Reviewing a minibinder against a retrotransposon gag domain

This site asks a binder to cover exposed aromatic and aliphatic side chains while also accommodating the lysines, arginine and open backbone groups among them. Burying the greasy patches is favorable, but any polar group that loses its water needs a new partner. The target is a retrotransposon gag domain-containing protein from lamiids, and the binder is a helical miniprotein of 90 residues.

Target sequence: MGTIQNKLDGNSKLSMTYTKPYTQRIDNLKMPVGYQPQKFQQFDGKGNPKQHVAHFIETCNNAGTYGDHFVKQFVRSIKGNAFNWYTNLEASSIDSWGQLEQEFLNCFYSTRRTVSMIELTNSH

Starting binder: MEDLIIKLKEAMYLALNEQSNYDNYEEMSEEGKEYLAKQYKEALKILKELRKVDKEGKKIADRFAKELLKFAKDYGLDKDLKKYLKDFLQ

In silico complex, binder last:
């Protein structure tokens, strides 16, 4: 459960305070020598989340990043509904790529694959 | 108005995220600098649209512009961008 402030500010159009969902250890990771940003395919909550993860990883590998560097880069590949999911993750709760990938797939893969009733009501 | 605010938050978060990968602007790669400029340009575009919506939109746009200017100052961004943000707040 987030703080009461975060819940209220999550709906407030006047707040720009963002907290990072990953730990200080992840935040402190140095990008590899020669790192430069890549152009990522965007995921907005629609489409195939496993395919998105595969494309994201391939793009990161092309940039010479790997492992937990992916955690810092993932936000660059999401927008809209997926971005809102990301910013609503508990602060400092993510300490590995595997963990973030699991959270992402739990949210978007299960919704797309196993429950069509939810899709019919309001997802996307 | 809500759609504009969400897109503005996305652009500003992405700018902050990229800035966090470097100690300062001068250490950024050319691609990093281009990416950062793209995010600020998108944010500025949205601020202009938000300001036109109504009095509440103007208040929101001015508050976000102040936050964006703070981020730009903290990371030594392009003088032209900082000047534009200062003029926007006039």
């Amino acid at each position: 459960m987030g703080t009461i402030q975060n819940k209220l500010d999550g709906n407030s159009k006047l707040s720009m305070t963002y907290t990072k969902p990953y730990t200080q250890r992840i935040d402190n990771l140095k990008m590899p020598v020669g790192y430069q940003p890549q152009k990522f395919q965007q995921f907005d909550g629609k489409g195939n989340p496993k395919q998105h993860v595969a494309h994201f990883i391939e793009t990161c590998n092309n940039a010479g990043t790997y492992g937990d560097h992916f955690v810092k880069q993932f936000v660059r590949s999401i927008k809209g509904n997926a971005f809102n999911w990301y910013t609503n993750l508990e602060a400092s709760s993510i300490d590995s790529w595997g963990q973030l990938e699991q959270e992402f797939l739990n949210c978007f893969y299960s919704t797309r694959r196993t429950v069509s009733m939810i899709e019919l009501t309001n997802s996307h | 108005m809500e759609d504009l605010i969400i897109k503005l938050k996305e652009a500003m978060y992405l700018a902050l995220n990229e800035q966090s990968n470097y100690d300062n602007y001068e250490e950024m790669s050319e691609e990093g600098k281009e990416y950062l400029a793209k995010q600020y340009k998108e944010a500025l575009k949205i601020l202009k649209e938000l300001r036109k919506v109504d009095k509440e939109g103007k208040k929101i746009a001015d508050r976000f512009a102040k936050e964006l200017l703070k981020f730009a100052k903290d990371y030594g961004l392009d003088k032209d961008l900082k000047k534009y943000l200062k003029d926007f707040l006039q």

Every structure and every verdict on binding here comes from computation, and none from experiment.

In the starting model, binder helix 1 lies across target Lys72, Val75, Arg76 and Phe83. The following loop and helix 2 meet target Tyr35 to Pro37, and helix 3 meets target Leu14 to Met16. Mutations are always in the binder, and each design is made from the template, meaning the best design so far.

1. Consider Y13F/N17K/F64G. Binder Tyr13 rests against target Tyr18, Val75, Phe83, Tyr86 and Thr87, binder Asn17 touches target Val75 and hydrogen-bonds to the Lys72 backbone, and binder Phe64 covers target Ser15 and Met16. Relative to the template, predicted affinity is lowered. The model finds no reliable placement, so contacts cannot explain the loss. Removing a hydroxyl, replacing a bonded amide and putting glycine in a helix are all plausible costs.

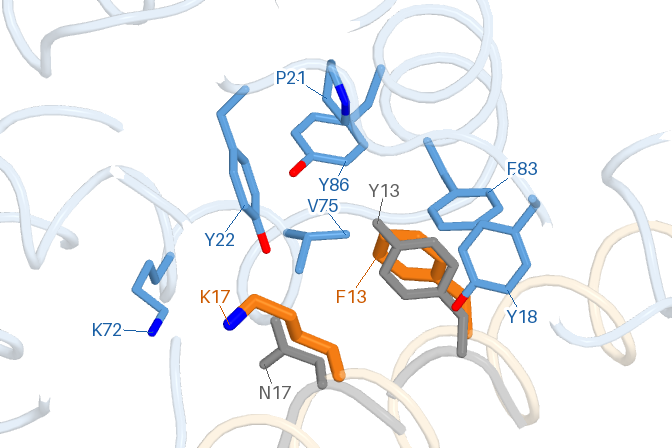
Y13F/N17K near target Tyr18, Lys72, Val75 and Phe83, with old side chains gray, new ones orange and target residues blue. Each close-up shows one of several predicted models, with close polar atoms joined by dashes; a bond that most other predictions lack is treated as absent in the text.

2. I5V shortens binder Ile5, a helix 1 residue that only grazes target Lys13. The binder with I5V is predicted to match the template. Valine makes no lasting contact, which suggests that the missing carbon contributes little at this edge of the interface.

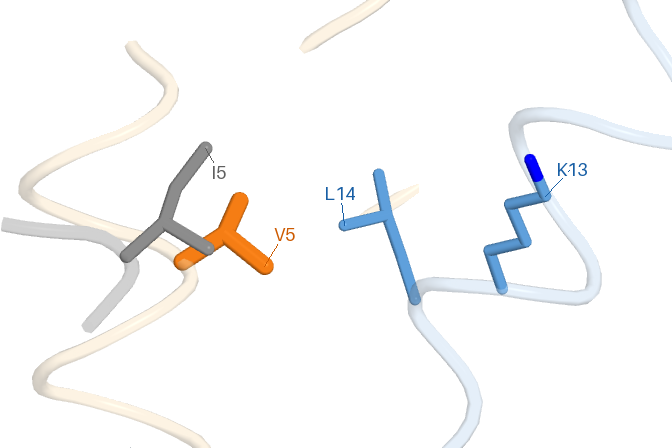
I5V beside target Lys13 and Leu14.

3. N17M/E18K/D78E replaces binder Asn17, bonded to the target Lys72 backbone, binder Glu18, salt-bridged to target Arg76, and binder Asp78, a loop residue with no regular partner. Introduced together, they give a computed affinity that is compromised. No dependable pose emerges. Methionine cannot reproduce the amide's hydrogen bond and lysine may repel the arginine, but their effects are not separated.

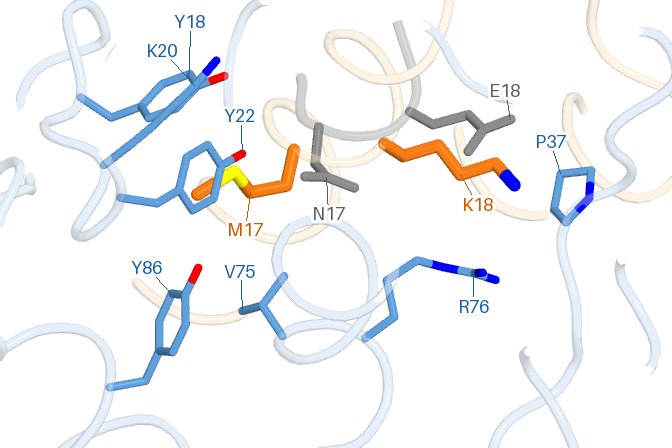
N17M/E18K with target Tyr22, Pro37, Val75 and Arg76.

4. E10K/M12L/Y13I alters helix 1. Binder Glu10 touches target Lys79 and Phe83 and bonds to the Gly80 backbone, binder Met12 meets target Met16, and binder Tyr13 sits in the aromatic patch around target Phe83. Introduced into this binder, the set is a neutral change for predicted binding. Binder Lys10 bonds to the target Ile78 backbone, the leucine disengages, and the isoleucine keeps only target Tyr18 and Phe83. Gains, including a bond from binder Asn17 to target Tyr22, may offset the lost packing.

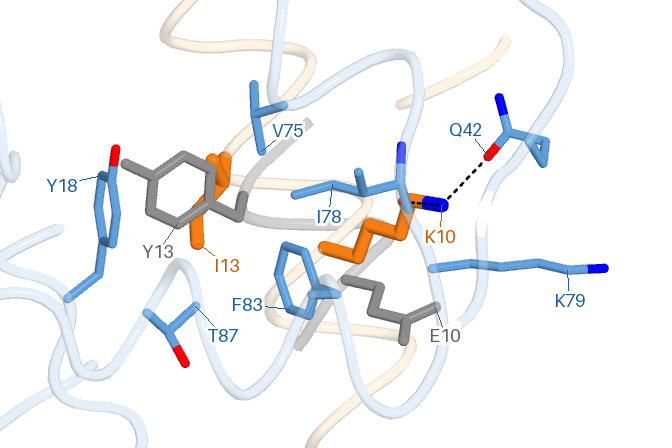
E10K/Y13I among target Tyr18, Ile78, Lys79 and Phe83.

5. K9R/I60E/E67R changes binder Lys9 and Glu67, both against target Met16, and binder Ile60, against target Leu14. With these mutations present, the binder's grip is expected to hold. The pose shifts, with binder Arg9 still on target Met16, binder Glu60 bonded to target Ser12 and the Lys13 backbone, and binder Arg67 bonded to the target Lys7 backbone. Helix 3 seems able to trade packing for polar contacts without net benefit.

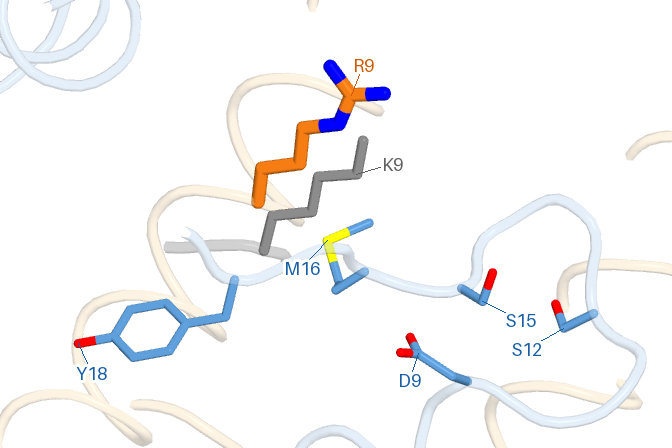
K9R near target Asp9, Ser15, Met16 and Tyr18.

6. Consider I5D/E18Y/F64E, at the binder positions that respectively graze target Lys13, pair with target Arg76 and cover target Ser15 and Met16. Modelled affinity is neither raised nor lowered. In a shifted pose, the aspartate is free, binder Tyr18 leans on target Pro37, and binder Glu64 meets target Lys13. Neither the salt bridge nor the phenyl ring appears indispensable here. The starting binder remains the template.

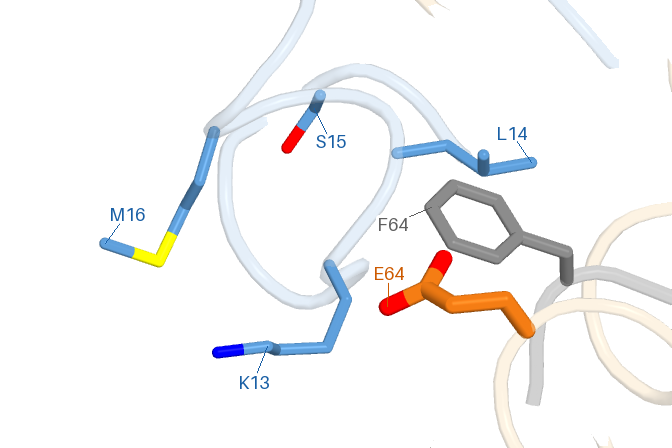
F64E alongside target Lys13, Leu14, Ser15 and Met16.

7. E10Q removes the charge from binder Glu10, which lies against target Lys79 and Phe83 and bonds to the Gly80 backbone. The binder with E10Q is predicted to outbind the template, and replaces it. Glutamine keeps the packing but bonds to the target Ile78 backbone. Its amide can donate a hydrogen bond to a carbonyl, as a carboxylate cannot, which probably suits this loop. Lysine reaches the same backbone in design 4, where companion mutations may mask a benefit.

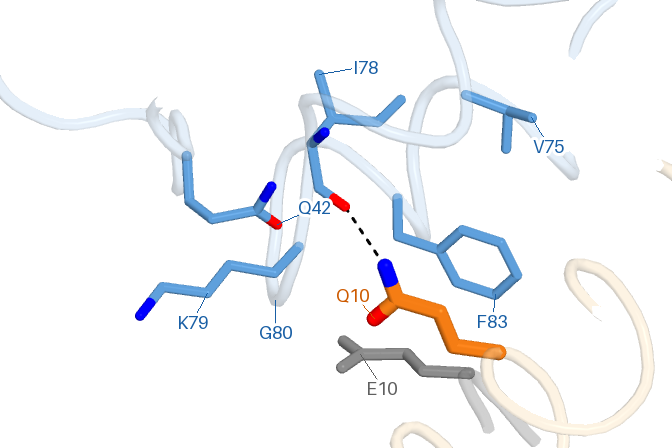
E10Q with target Ile78, Lys79, Gly80 and Phe83.

8. L8F/E31D/Y35F involves binder Leu8, which has no stable contact, and two helix 2 residues: binder Glu31 touches target Gln36 and Pro37, while binder Tyr35 touches target Pro37 and bonds to Arg76. Introduced into the binder, the set gives a predicted affinity that is conserved. Binder Phe8 stays unengaged, and both helix 2 replacements retain the packing, so the tyrosine's hydrogen bond looks dispensable.

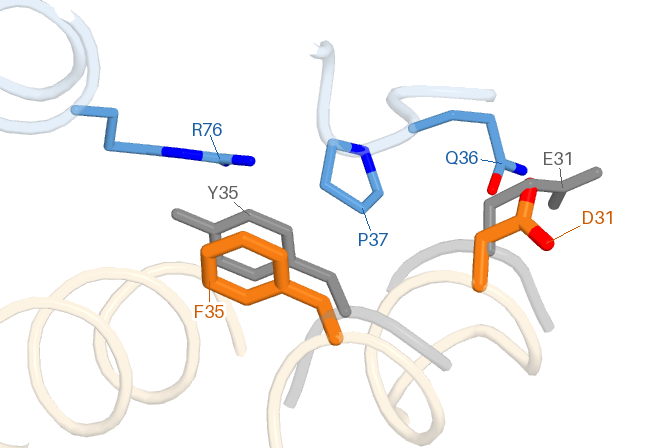
E31D/Y35F beside target Gln36, Pro37 and Arg76.

9. L14I/N17H/K55S changes binder Leu14, on target Val75 and Arg76, binder Asn17, bonded to the target Lys72 backbone, and binder Lys55, which lacks a steady partner. Together they are a neutral change for computed binding. Isoleucine packs on the same residues, while histidine keeps the backbone bond and adds one to target Tyr18. Binder Ser20 loses its backbone bonds to target Lys30 and Lys72, perhaps cancelling that gain.

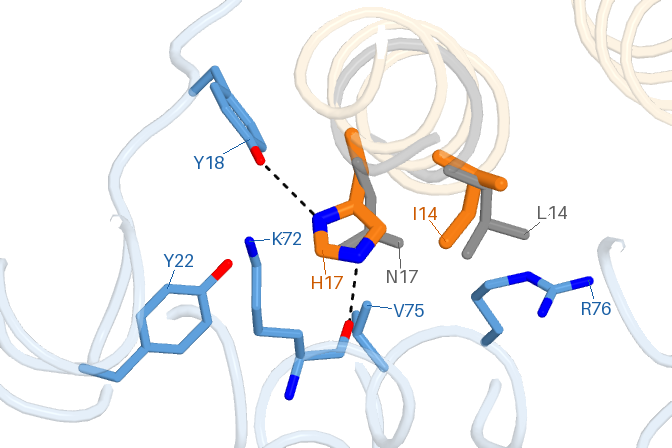
L14I/N17H among target Tyr18, Lys72, Val75 and Arg76.

10. N21M/S29P/F71Y spans three regions. Binder Asn21, at the end of helix 1, touches target Met31 and bonds to Lys72; binder Ser29 brushes target Tyr35 and Pro37 from the loop; and binder Phe71 in helix 3 has no settled contact. Provided these mutations are present, the binder's hold is predicted to tighten, and this becomes the template. The pose moves, and binder Met21 lies against target Met31, Lys72 and Gln73, with a main-chain bond to that Met31. The proline meets target Pro37, and the tyrosine just reaches target Tyr18. Broader packing and a stiffer loop are both plausible causes.

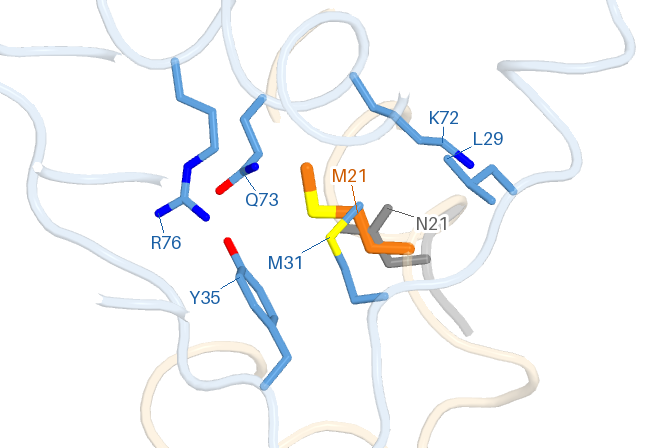
N21M surrounded by target Met31, Tyr35, Lys72 and Gln73.

11. Consider N17L. Binder Asn17 now bonds to target Tyr22 and the Lys72 backbone and touches target Val75. Relative to the template, predicted affinity is lowered. Leucine settles against target Lys72 and Arg76 in an altered pose, making neither bond. The position probably needs a well-placed polar group, which fits the tolerance of histidine and the poorer designs containing methionine or the long, charged lysine.

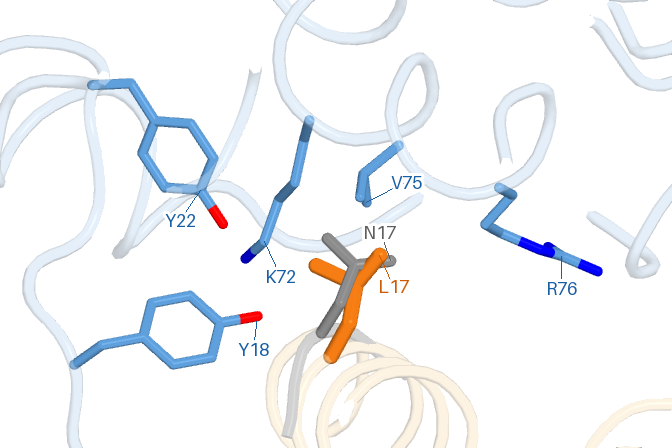
N17L near target Tyr22, Lys72, Val75 and Arg76.

12. D74K reverses the charge of binder Asp74, a helix 3 residue without a persistent target contact. The binder with D74K matches the template in predicted affinity, and the template stays. Lysine also finds no partner, so charge here seems to matter little.

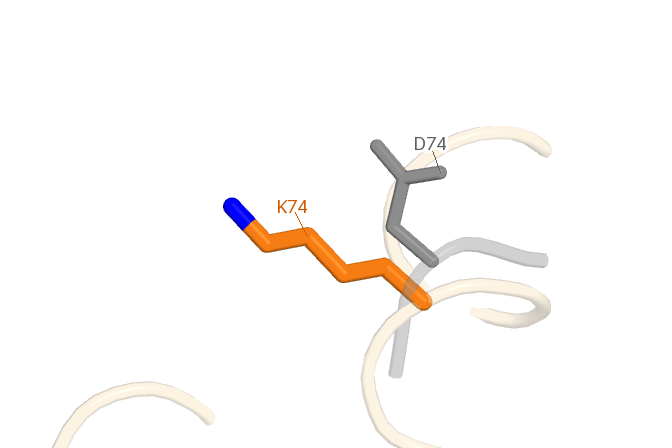
D74K, with no target residue near enough to draw.

13. Y22L replaces binder Tyr22, which sits just past helix 1 against target Tyr35. Introduced into the binder, it gives a modelled affinity that is severely compromised. Leucine loses touch with the target, the pose shifts, and the bonds from binder Asn17 to target Tyr22 and from binder Ser20 to target Lys30 disappear. The ring probably helps seat this whole end of the helix, beyond its own contact.

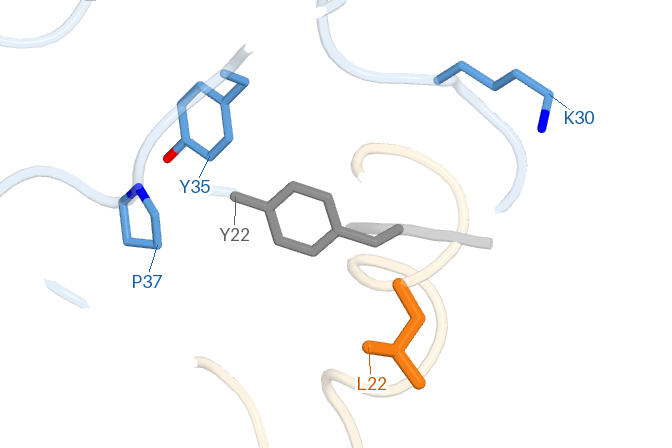
Y22L beside target Lys30, Tyr35 and Pro37.

14. Q10W/M21Y/R63T changes binder Gln10, on target Phe83 and bonded to the Ile78 backbone, binder Met21, on target Met31, Lys72 and Gln73, and binder Arg63, on target Ser12. In this binder, the set is a neutral change for predicted binding. Tryptophan preserves the backbone bond, tyrosine adds target Tyr35 and a bond to the Lys72 backbone, and threonine only skims target Gln5. Binder Tyr22 leaves target Tyr35, so gains and losses may balance.

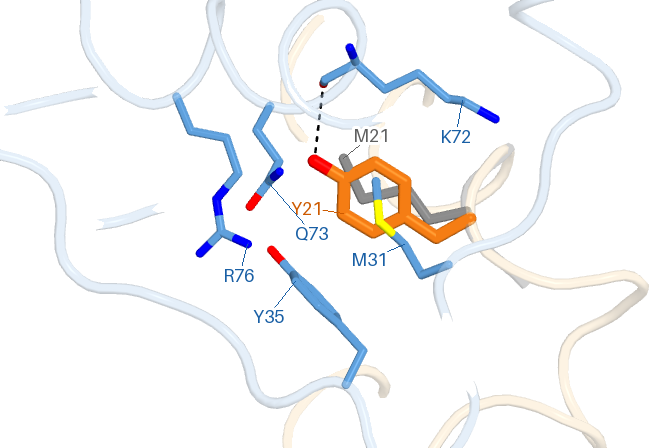
M21Y with target Met31, Tyr35, Lys72 and Gln73.

15. M21Y/Q39D/D74K again replaces binder Met21, against target Met31, Lys72 and Gln73, along with binder Gln39 and Asp74, neither steadily engaged. Provided these are present, the hold is expected to tighten, and all three pass into the template. In a shifted pose, binder Tyr21 contacts target Met31, Tyr35, Lys72 and Arg76, bonding to the Met31 and Lys72 backbones. Target Arg76 gains bonds from binder Asn17 and the binder Leu14 backbone. The tyrosine is a tempting explanation, since D74K alone is neutral, but design 14 contains it without gain and Q39D is never tested alone.

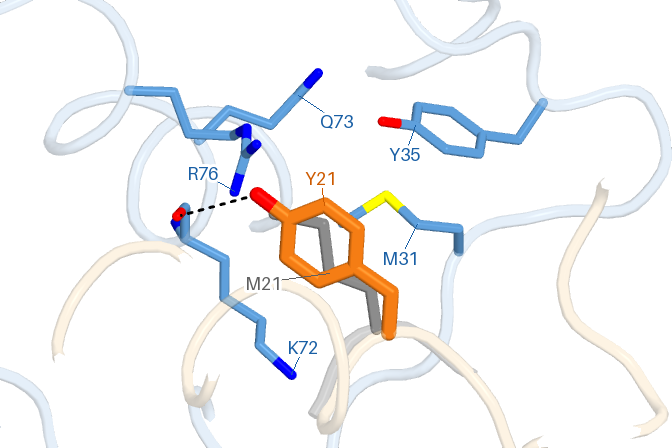
M21Y among target Met31, Tyr35, Lys72 and Arg76.

16. Consider I6H/Y13L/F64H. Binder Ile6 lightly touches target Phe83 and Asn84, binder Tyr13 fills the aromatic patch and bonds to the side chain and backbone of target Thr19, and binder Phe64 rests on target Met16. Predicted affinity is sharply lowered. The pose changes, the histidines reach target Asn84 and Thr17 respectively, and leucine retains only target Phe83 and Tyr86. Losing the tyrosine's packing and bonds is a likely cost, though it is not isolated. Isoleucine is tolerated in design 4, perhaps because that earlier template lacks the bonds to target Thr19.

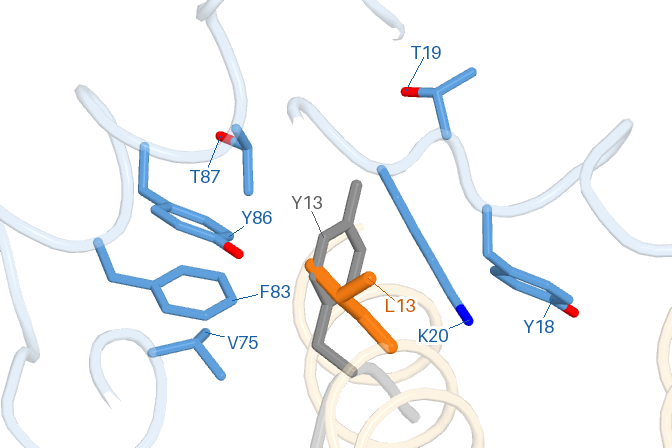
Y13L amid target Tyr18, Thr19, Phe83, Tyr86 and Thr87.

17. Q10E/Y21N/P29S restores starting residues at binder Gln10, bonded to the target Ile78 backbone, binder Tyr21, among target Met31, Tyr35, Lys72 and Arg76, and binder Pro29, on target Pro37. This binder is predicted to underperform the template by a wide margin. Glutamate returns to the target Gly80 backbone, asparagine keeps only target Met31 packing and a bond to Lys72, and serine makes glancing contacts. The result agrees with the earlier gains, although the loss cannot be apportioned.

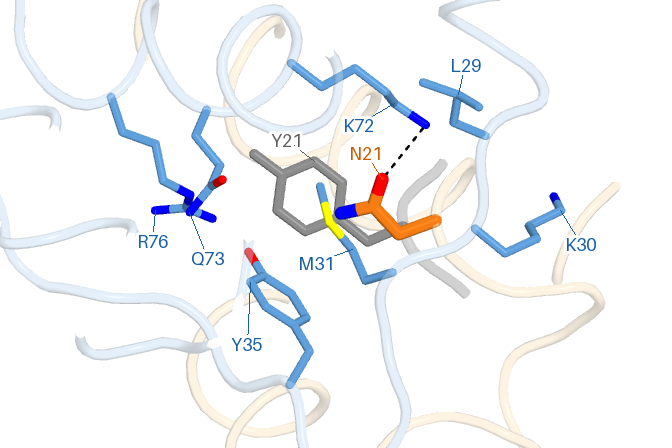
Y21N near target Met31, Tyr35, Lys72 and Arg76.

The best overall is design 15, which carries E10Q/N21Y/S29P/Q39D/F71Y/D74K. It is predicted to bind far better than the starting binder, and its interface is modelled with confidence.

Final binder: MEDLIIKLKQAMYLALNEQSYYDNYEEMPEEGKEYLAKDYKEALKILKELRKVDKEGKKIADRFAKELLKYAKKYGLDKDLKKYLKDFLQ

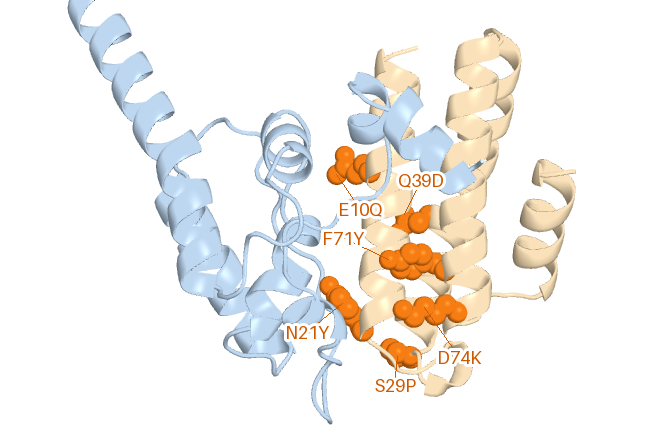
The final complex, with the target pale blue, the binder pale orange and side chains that differ from the start as orange spheres.

The predictions favor an interface carried by binder helix 1 and the loop after it, mixing aromatic rings with neutral hydrogen-bonding groups. Binder position 10 does better with glutamine than glutamate, apparently as a donor to the target Ile78 backbone. Position 13 suits a tyrosine that covers the patch around target Phe83 and reaches Thr19, and position 17 a compact polar residue facing the target Lys72 backbone. The favored combinations put a large side chain at binder position 21, against target Met31 and Lys72, and proline at 29, against target Pro37. Binder position 22 strongly prefers tyrosine to leucine.

The predictions argue most directly against leucine at binder positions 17 and 22 and, with less certainty, against shrinking binder Tyr13 or Tyr21 in the final pose. Helix 2 and much of helix 3 look more permissive, although the designs with glycine or histidine at binder position 64 fare worse alongside other mutations. Despite the site's basic residues, the models give little reason to add acids at the interface, and more reason to pair with the target's exposed backbone.